Mutating a minibinder against the nibrin BRCT domain

The target is a BRCT domain of nibrin from Pongo abelii: GKTFIFLNAKQHKKLSSAVVFGGGEARLITEENEEEHNFFLAPGTCVVDTGITNSQTLIPDCQKKWIQSIMDMLQRQGLRPIPEAEIGLAVI

The starting design is a minibinder of 92 residues: PSPREMAVRRHIVADVYVDIAERYRNGESRDYYAPYFTDEFLRDAKRLRRRISDIVDRPGGSARLVRRLLAEFRRLVRRRIGPHAEIPYLNQ

Predicted starting complex, target first:
Amino acid sequence: GKTFIFLNAKQHKKLSSAVVFGGGEARLITEENEEEHNFFLAPGTCVVDTGITNSQTLIPDCQKKWIQSIMDMLQRQGLRPIPEAEIGLAVI
Amino acid sequence: PSPREMAVRRHIVADVYVDIAERYRNGESRDYYAPYFTDEFLRDAKRLRRRISDIVDRPGGSARLVRRLLAEFRRLVRRRIGPHAEIPYLNQ
């Protein structure tokens, strides 16, 4: 089973049952101090795209910058964040 | 198919894909898939959600018919985004 890392609590709540039903693990990470970028790059791990227009208005600027740094790191490694639409597609 | 499995799939139709499409149409979310969630898709998805709900709410409602409607929803989604999807965790 794959681990899906959510960076947004609302999105995690919405999608966690679908991830668990599909045999994966849903994990919420919102604190920039506790992770190594190797954790986000680990085999069997996917980072979920925040989809980020209205979430940015509700998220402090420091967290927006942190989320963007994770997305930039994924891009440098040739990895893409997983859109919500693909998660549902894998389960249905 | 278990009642829990059917409930998760119904949740995906009703609460995930309709919500995704509404957010993309309202400009509340942006990602690669936004152009493929058209007004036509949203109308079709809402119609399928309503049909599934009507069957589930009736005494003697057919699990087979609900499964068939969920398969139709899956085909609707796959037709819209499937040719454009890269789903690395599905290729594992």

The site is largely helical, with target Lys14, Leu15, Ala18 and Phe21 in one stretch and Pro83 through Ile92 in another. The binder meets it with helix 1, helix 3, the loop after helix 1 and its C-terminal tail. All structures and outcomes here are predictions, with no measured affinities behind them. Each round makes one mutation in the incumbent, the best design so far, and is judged against it.

What does D31V do to the starting design, where binder loop residue Asp31 only grazes target Pro83? It brings a large predicted loss. The variant cannot be placed on the target with confidence, and so faint an original contact does not explain why.

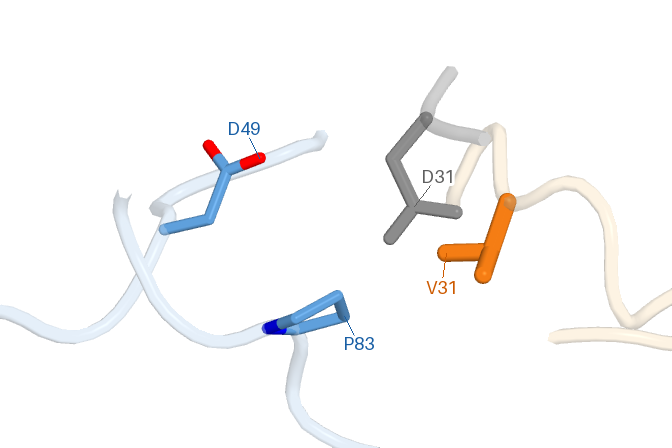
D31V near target Asp49 and Pro83, with the old side chain in gray, the new one in orange and target residues in blue. Here and below, any dashes link polar atoms that lie close in one sampled model; the text counts only contacts that most of the models share.

Binder Asp19, in helix 1, forms a salt bridge with target Lys14. How does D19T fare? Predicted binding is about the same, and the starting design stays. Thr19 hardly reaches Lys14, and the pose shifts, moving helix 1 packing from binder Glu5, Val8 and Ile12 toward Val13 and Val16. The salt bridge may be dispensable, or the new packing may make up for it.

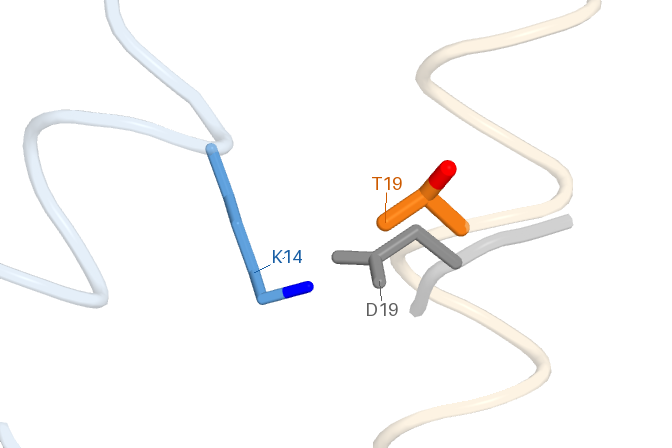
D19T beside target Lys14, with the old binder laid onto the new pose.

What happens when D31I puts isoleucine in place of binder Asp31, at the fringe of target Pro83? The predicted loss is large, and no reliable pose emerges. Isoleucine and valine are both hydrophobic and branched close to the backbone, so this loop may need the polarity or backbone shape that aspartate allows.

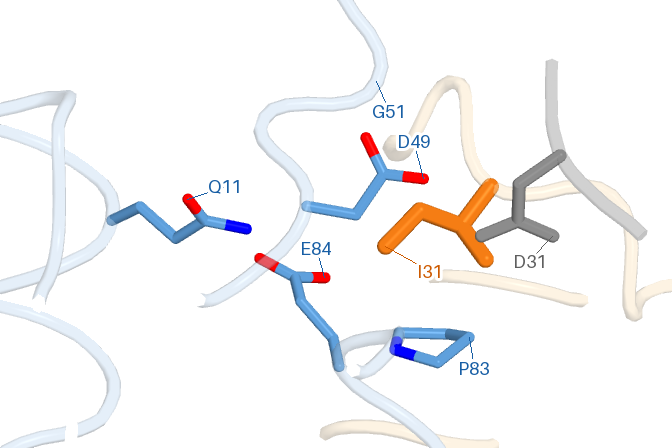
D31I with target Gln11, Asp49, Gly51, Pro83 and Glu84.

In the same loop, binder Ser29 hydrogen-bonds to the backbone of target Gly51. What follows from S29L? A predicted gain makes this variant the incumbent. Leu29 gives up the hydrogen bond and lies against target Glu84. Along helix 1, binder Val13 now meets target Val91 and Ile92, Val16 takes over target Ala18 from Ile12, and Glu5 and Val8 leave target Phe21. The benefit may come from leucine covering the carbon portion of the glutamate, from the reseated helix, or both.

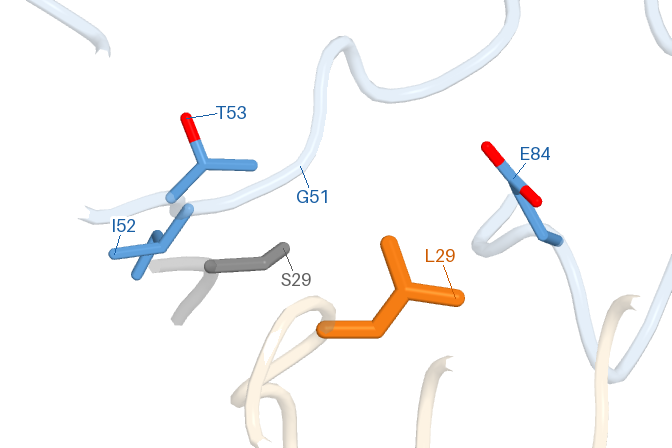
S29L with target Gly51, Ile52, Thr53 and Glu84.

Binder Tyr24, in helix 1, rests on target Ala85 and hydrogen-bonds to its backbone. How does Y24W compare? It gives a predicted loss and is set aside. Trp24 finds no lasting contact and binder Leu29 leaves target Glu84, although binder Tyr17 picks up hydrogen bonds to the target backbone. The larger ring, lacking a hydroxyl, probably cannot reproduce tyrosine's fit.

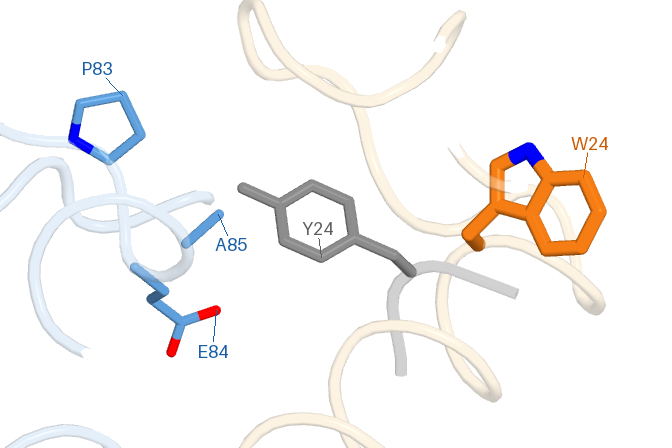
Y24W with target Pro83, Glu84 and Ala85.

What is the effect of Y17K, where binder Tyr17 of helix 1 lies over target Gly88? A large loss is predicted, with no dependable pose to inspect. Glycine leaves an open patch on the target helix, and covering it with lysine would plausibly bury a charge without a partner.

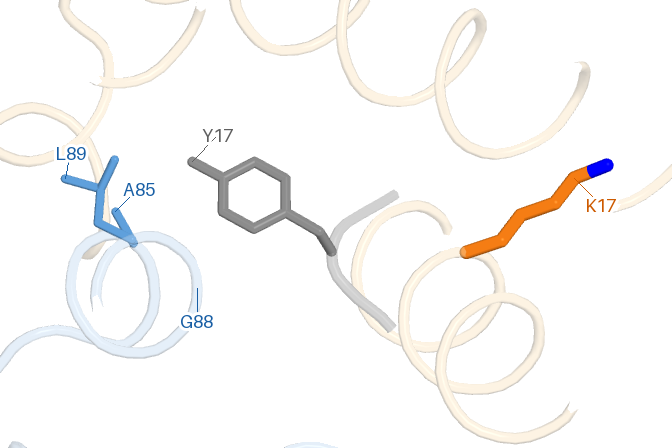
Y17K with target Ala85, Gly88 and Leu89, the variant laid onto the earlier design's pose.

Binder Ala85, in the tail, lightly brushes target Glu86 and Leu89. What comes of A85I? The result is a large predicted loss. Ile85 touches the same residues just as faintly, while binder Gln92 reaches target Leu79 and binder Tyr24 loses its hydrogen bond to the target backbone. The added bulk may disturb how the binder sits, though the local contacts do not account for the size of the loss.

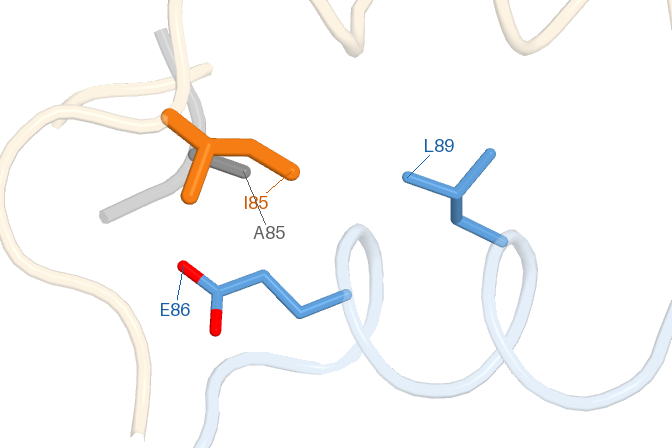
A85I beside target Glu86 and Leu89.

Binder Ile20, in helix 1, sits against target Leu15 and Glu84. Where does I20Y lead? It leads to a large predicted loss. Tyr20 hydrogen-bonds to the backbone of target Glu84 and contacts that residue and Ala85, but abandons Leu15. Binder Tyr24 also loses its hydrogen bond, and Leu29 its packing. The ring seems to displace useful neighbors, a cost that new contacts with target Leu89 elsewhere do not repay.

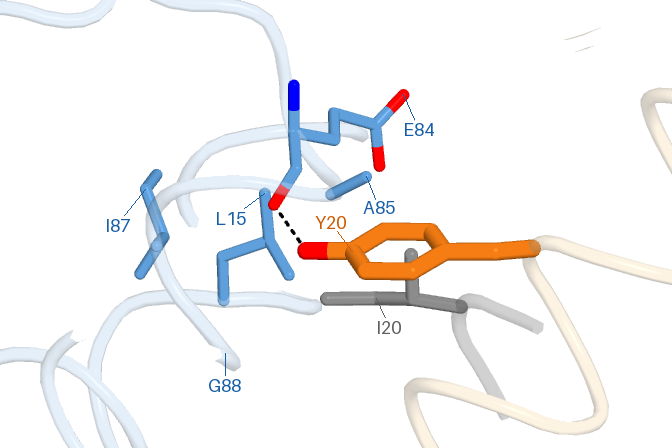
I20Y with target Leu15, Glu84, Ala85, Ile87 and Gly88.

How does the design respond when Y17M replaces binder Tyr17, over target Gly88, with methionine? It shows a predicted gain, and Y17M joins S29L in the incumbent. Met17 still covers Gly88, while binder Ile81 reaches target Leu89 and binder Asp31 settles against target Pro83, albeit near the like charge of target Asp49. A flexible, uncharged side chain probably fits this patch more closely than a rigid ring, without the burial cost of lysine.

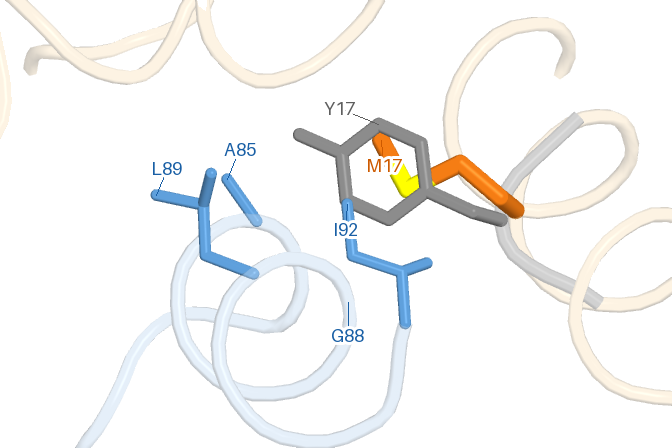
Y17M with target Ala85, Gly88, Leu89 and Ile92.

With binder Asp31 now against target Pro83 and close to target Asp49, what does D31Y do? It produces a predicted loss. The charge repulsion is gone, but Tyr31 holds no consistent contact, even as binder Arg30 and Tyr32 meet target Gly51 and Pro83, respectively. Together with valine and isoleucine, this suggests that aspartate matters chiefly for the loop's own shape.

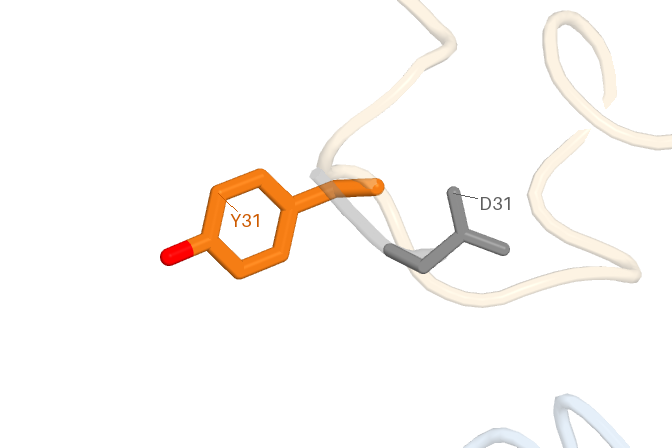
D31Y with the old binder laid onto the new pose and no target residue close enough to draw.

Binder Val13, in helix 1, contacts target Phe21 in the incumbent. What does V13I change? Predicted binding holds level, so valine stays. Ile13 keeps Phe21 and also reaches target Ile92, but valine apparently supplies enough hydrophobic surface already.

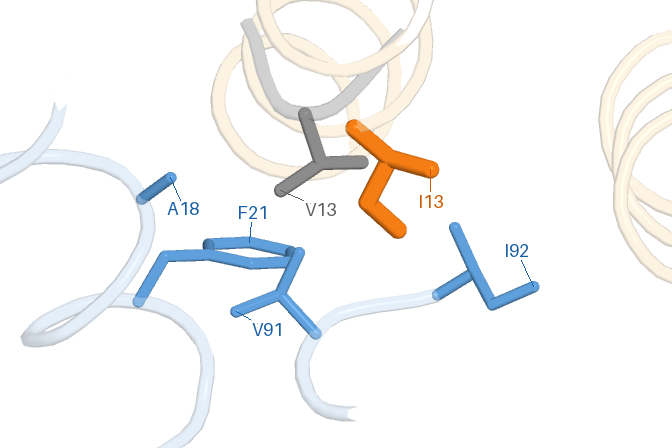
V13I with target Ala18, Phe21, Val91 and Ile92.

Binder Leu70, in helix 3, has no persistent contact with the target. How does L70F turn out? It yields a predicted gain and is carried forward. Phe70 reaches target Ile92, as binder Met17 now does too, while binder Asp31 moves away from target Asp49 and Pro83. The longer aromatic side chain probably helps enclose Ile92, and separating the aspartates may also contribute.

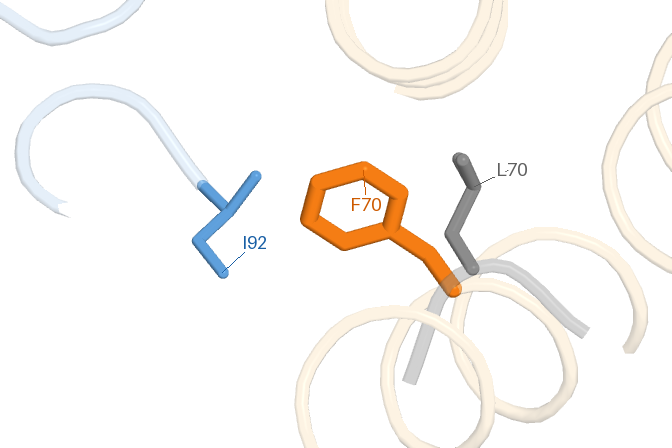
L70F beside target Ile92.

In the tail, binder Glu86 forms a salt bridge with target Arg80. What happens when E86R reverses its charge? Neither a gain nor a loss is predicted, and the incumbent stands. Arg86 sits near the like charge of Arg80 at no evident cost, perhaps because water screens this pairing.

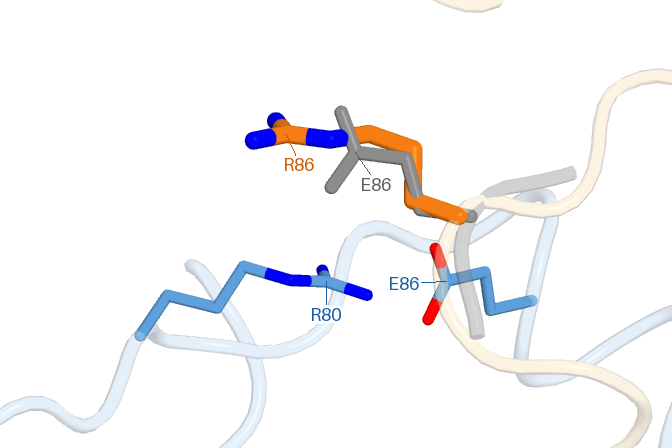
The binder mutation E86R with target Arg80 and Glu86.

Binder loop residue Tyr33 lies across target Pro83, Ala85 and Glu86, and hydrogen-bonds to that glutamate. How does Y33F perform? The prediction is essentially unchanged, and tyrosine is retained. Phe33 keeps the packing without the hydrogen bond, while binder Ile81 and Ala85 add contacts nearby. The ring appears to matter more than its hydroxyl.

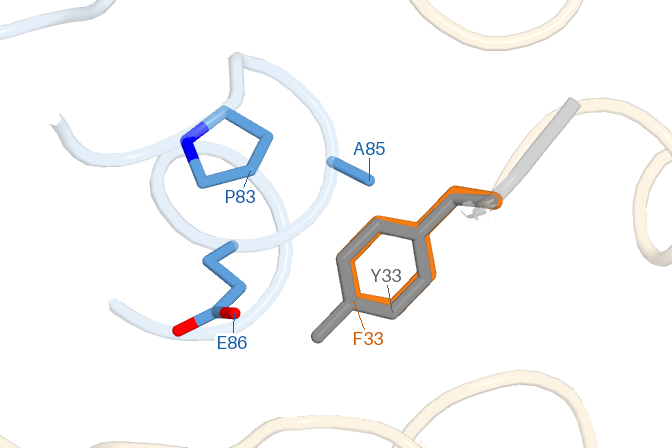
Y33F with target Pro83, Ala85 and Glu86.

What results from R74I, given that binder Arg74 of helix 3 leans on target Ile92? The variant is predicted to be on a par with the incumbent and is not kept. Ile74 touches target Leu89 as well as Ile92, and other packing appears, but binder Val13 and Met17 lose their hold on Ile92. The changes seem to cancel.

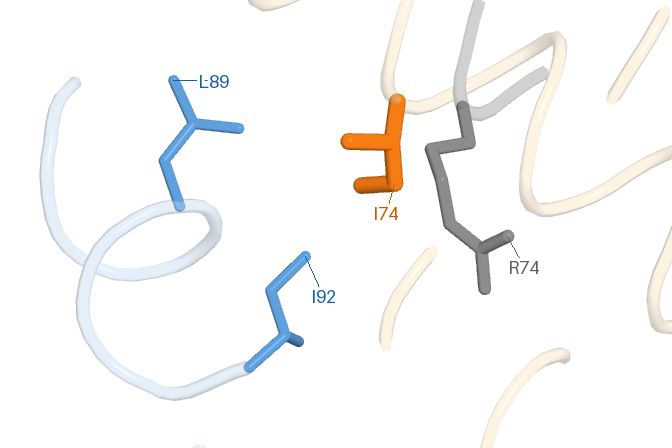
R74I beside target Leu89 and Ile92.

What if E86N puts a neutral amide in place of binder Glu86, the salt-bridge partner of target Arg80? Predicted binding scarcely moves, and glutamate remains. Asn86 meets Arg80 through a backbone hydrogen bond. Since negative, positive and neutral residues fare alike, charge at this position probably counts for little.

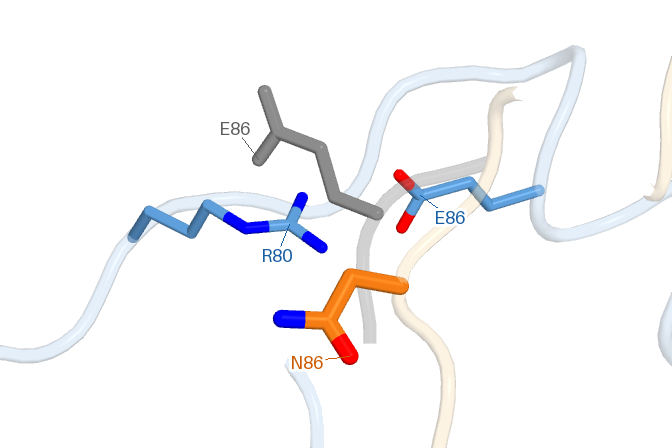
The binder mutation E86N with target Arg80 and Glu86.

Binder Arg78, in helix 3, just skims target Leu89 and Ile92. What does R78Y bring? No clear predicted gain or loss follows, so the incumbent holds. Tyr78 packs against both residues and hydrogen-bonds to the backbone of Leu89. The contacts leave it unexplained why this fuller interface does no better.

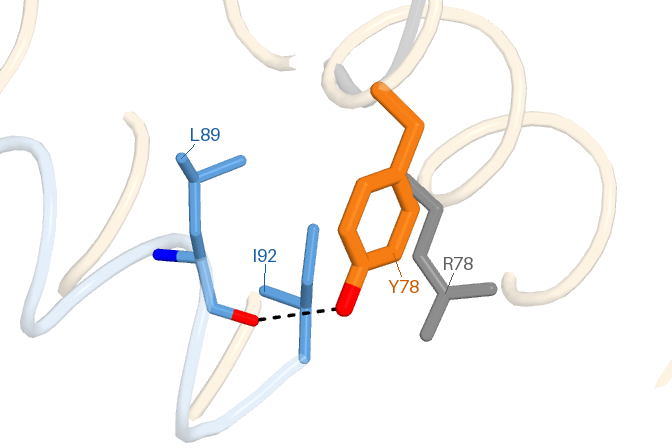
R78Y beside target Leu89 and Ile92.

Binder Asn91, near the tip of the tail, makes no stable contact with the target. How does N91V fare? It leaves predicted binding about where it was and is not adopted. The new valine only brushes target Lys2, probably too lightly to bury useful surface.

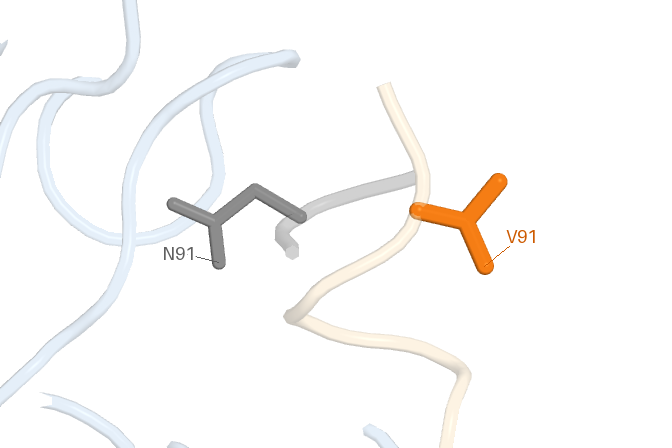
N91V with the old binder laid onto the new pose and no target residue near enough to show.

Binder Ile12, in helix 1, rests against target Phe21. What is the effect of I12T? The prediction is much the same, and isoleucine stays. Thr12 still contacts Phe21, which suggests that a smaller, partly polar branched side chain is enough here.

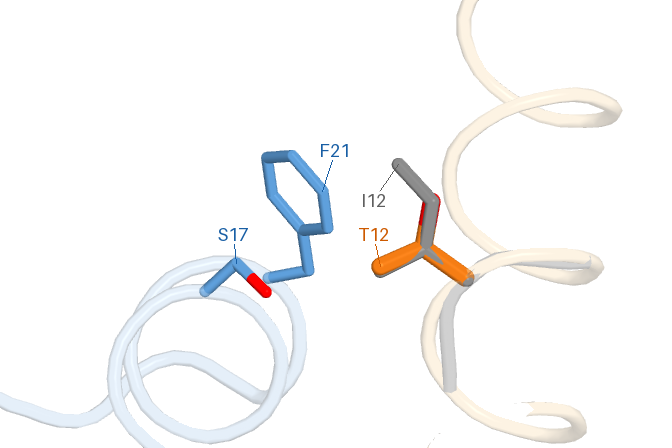
I12T with target Ser17 and Phe21.

The best design overall carries S29L, Y17M and L70F, and shows a large predicted gain over the start, with a confidently modelled interface: PSPREMAVRRHIVADVMVDIAERYRNGELRDYYAPYFTDEFLRDAKRLRRRISDIVDRPGGSARLVRRLFAEFRRLVRRRIGPHAEIPYLNQ

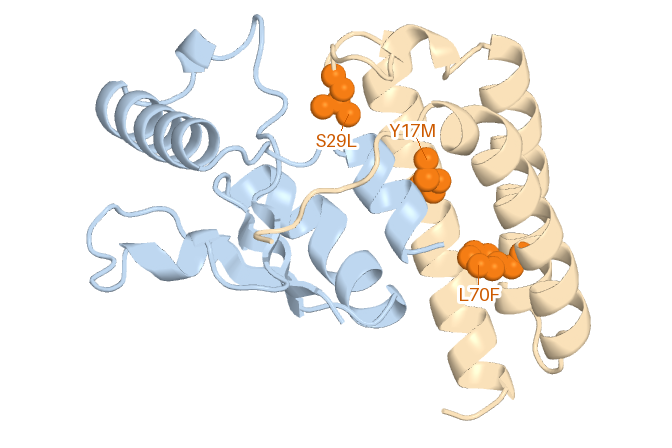
The final complex, with the target in pale blue, the binder in pale orange and the side chains that differ from the start as orange spheres.

The predictions favor a binder that covers the target from Glu84 to Ile92 with well-fitted, mostly nonpolar side chains. They prefer flexible methionine at binder position 17 over target Gly88, leucine at 29 against target Glu84, and phenylalanine at 70, which joins binder Val13, Met17, Arg74 and Val77 around target Ile92. They also favor keeping binder Ile20 against target Leu15 and Glu84, and binder Tyr24 hydrogen-bonded to the backbone of target Ala85. At binder position 33, either tyrosine or phenylalanine serves to cover target Pro83, Ala85 and Glu86.

The mutations tried at binder positions 12, 13, 19, 74, 78, 86 and 91 make little predicted difference, even when they remove a salt bridge or add contacts. The predictions argue against lysine at 17, against the bulkier residues tried at 20, 24 and 85, and against a hydrophobic replacement for binder Asp31, which seems to matter despite touching so little of the target.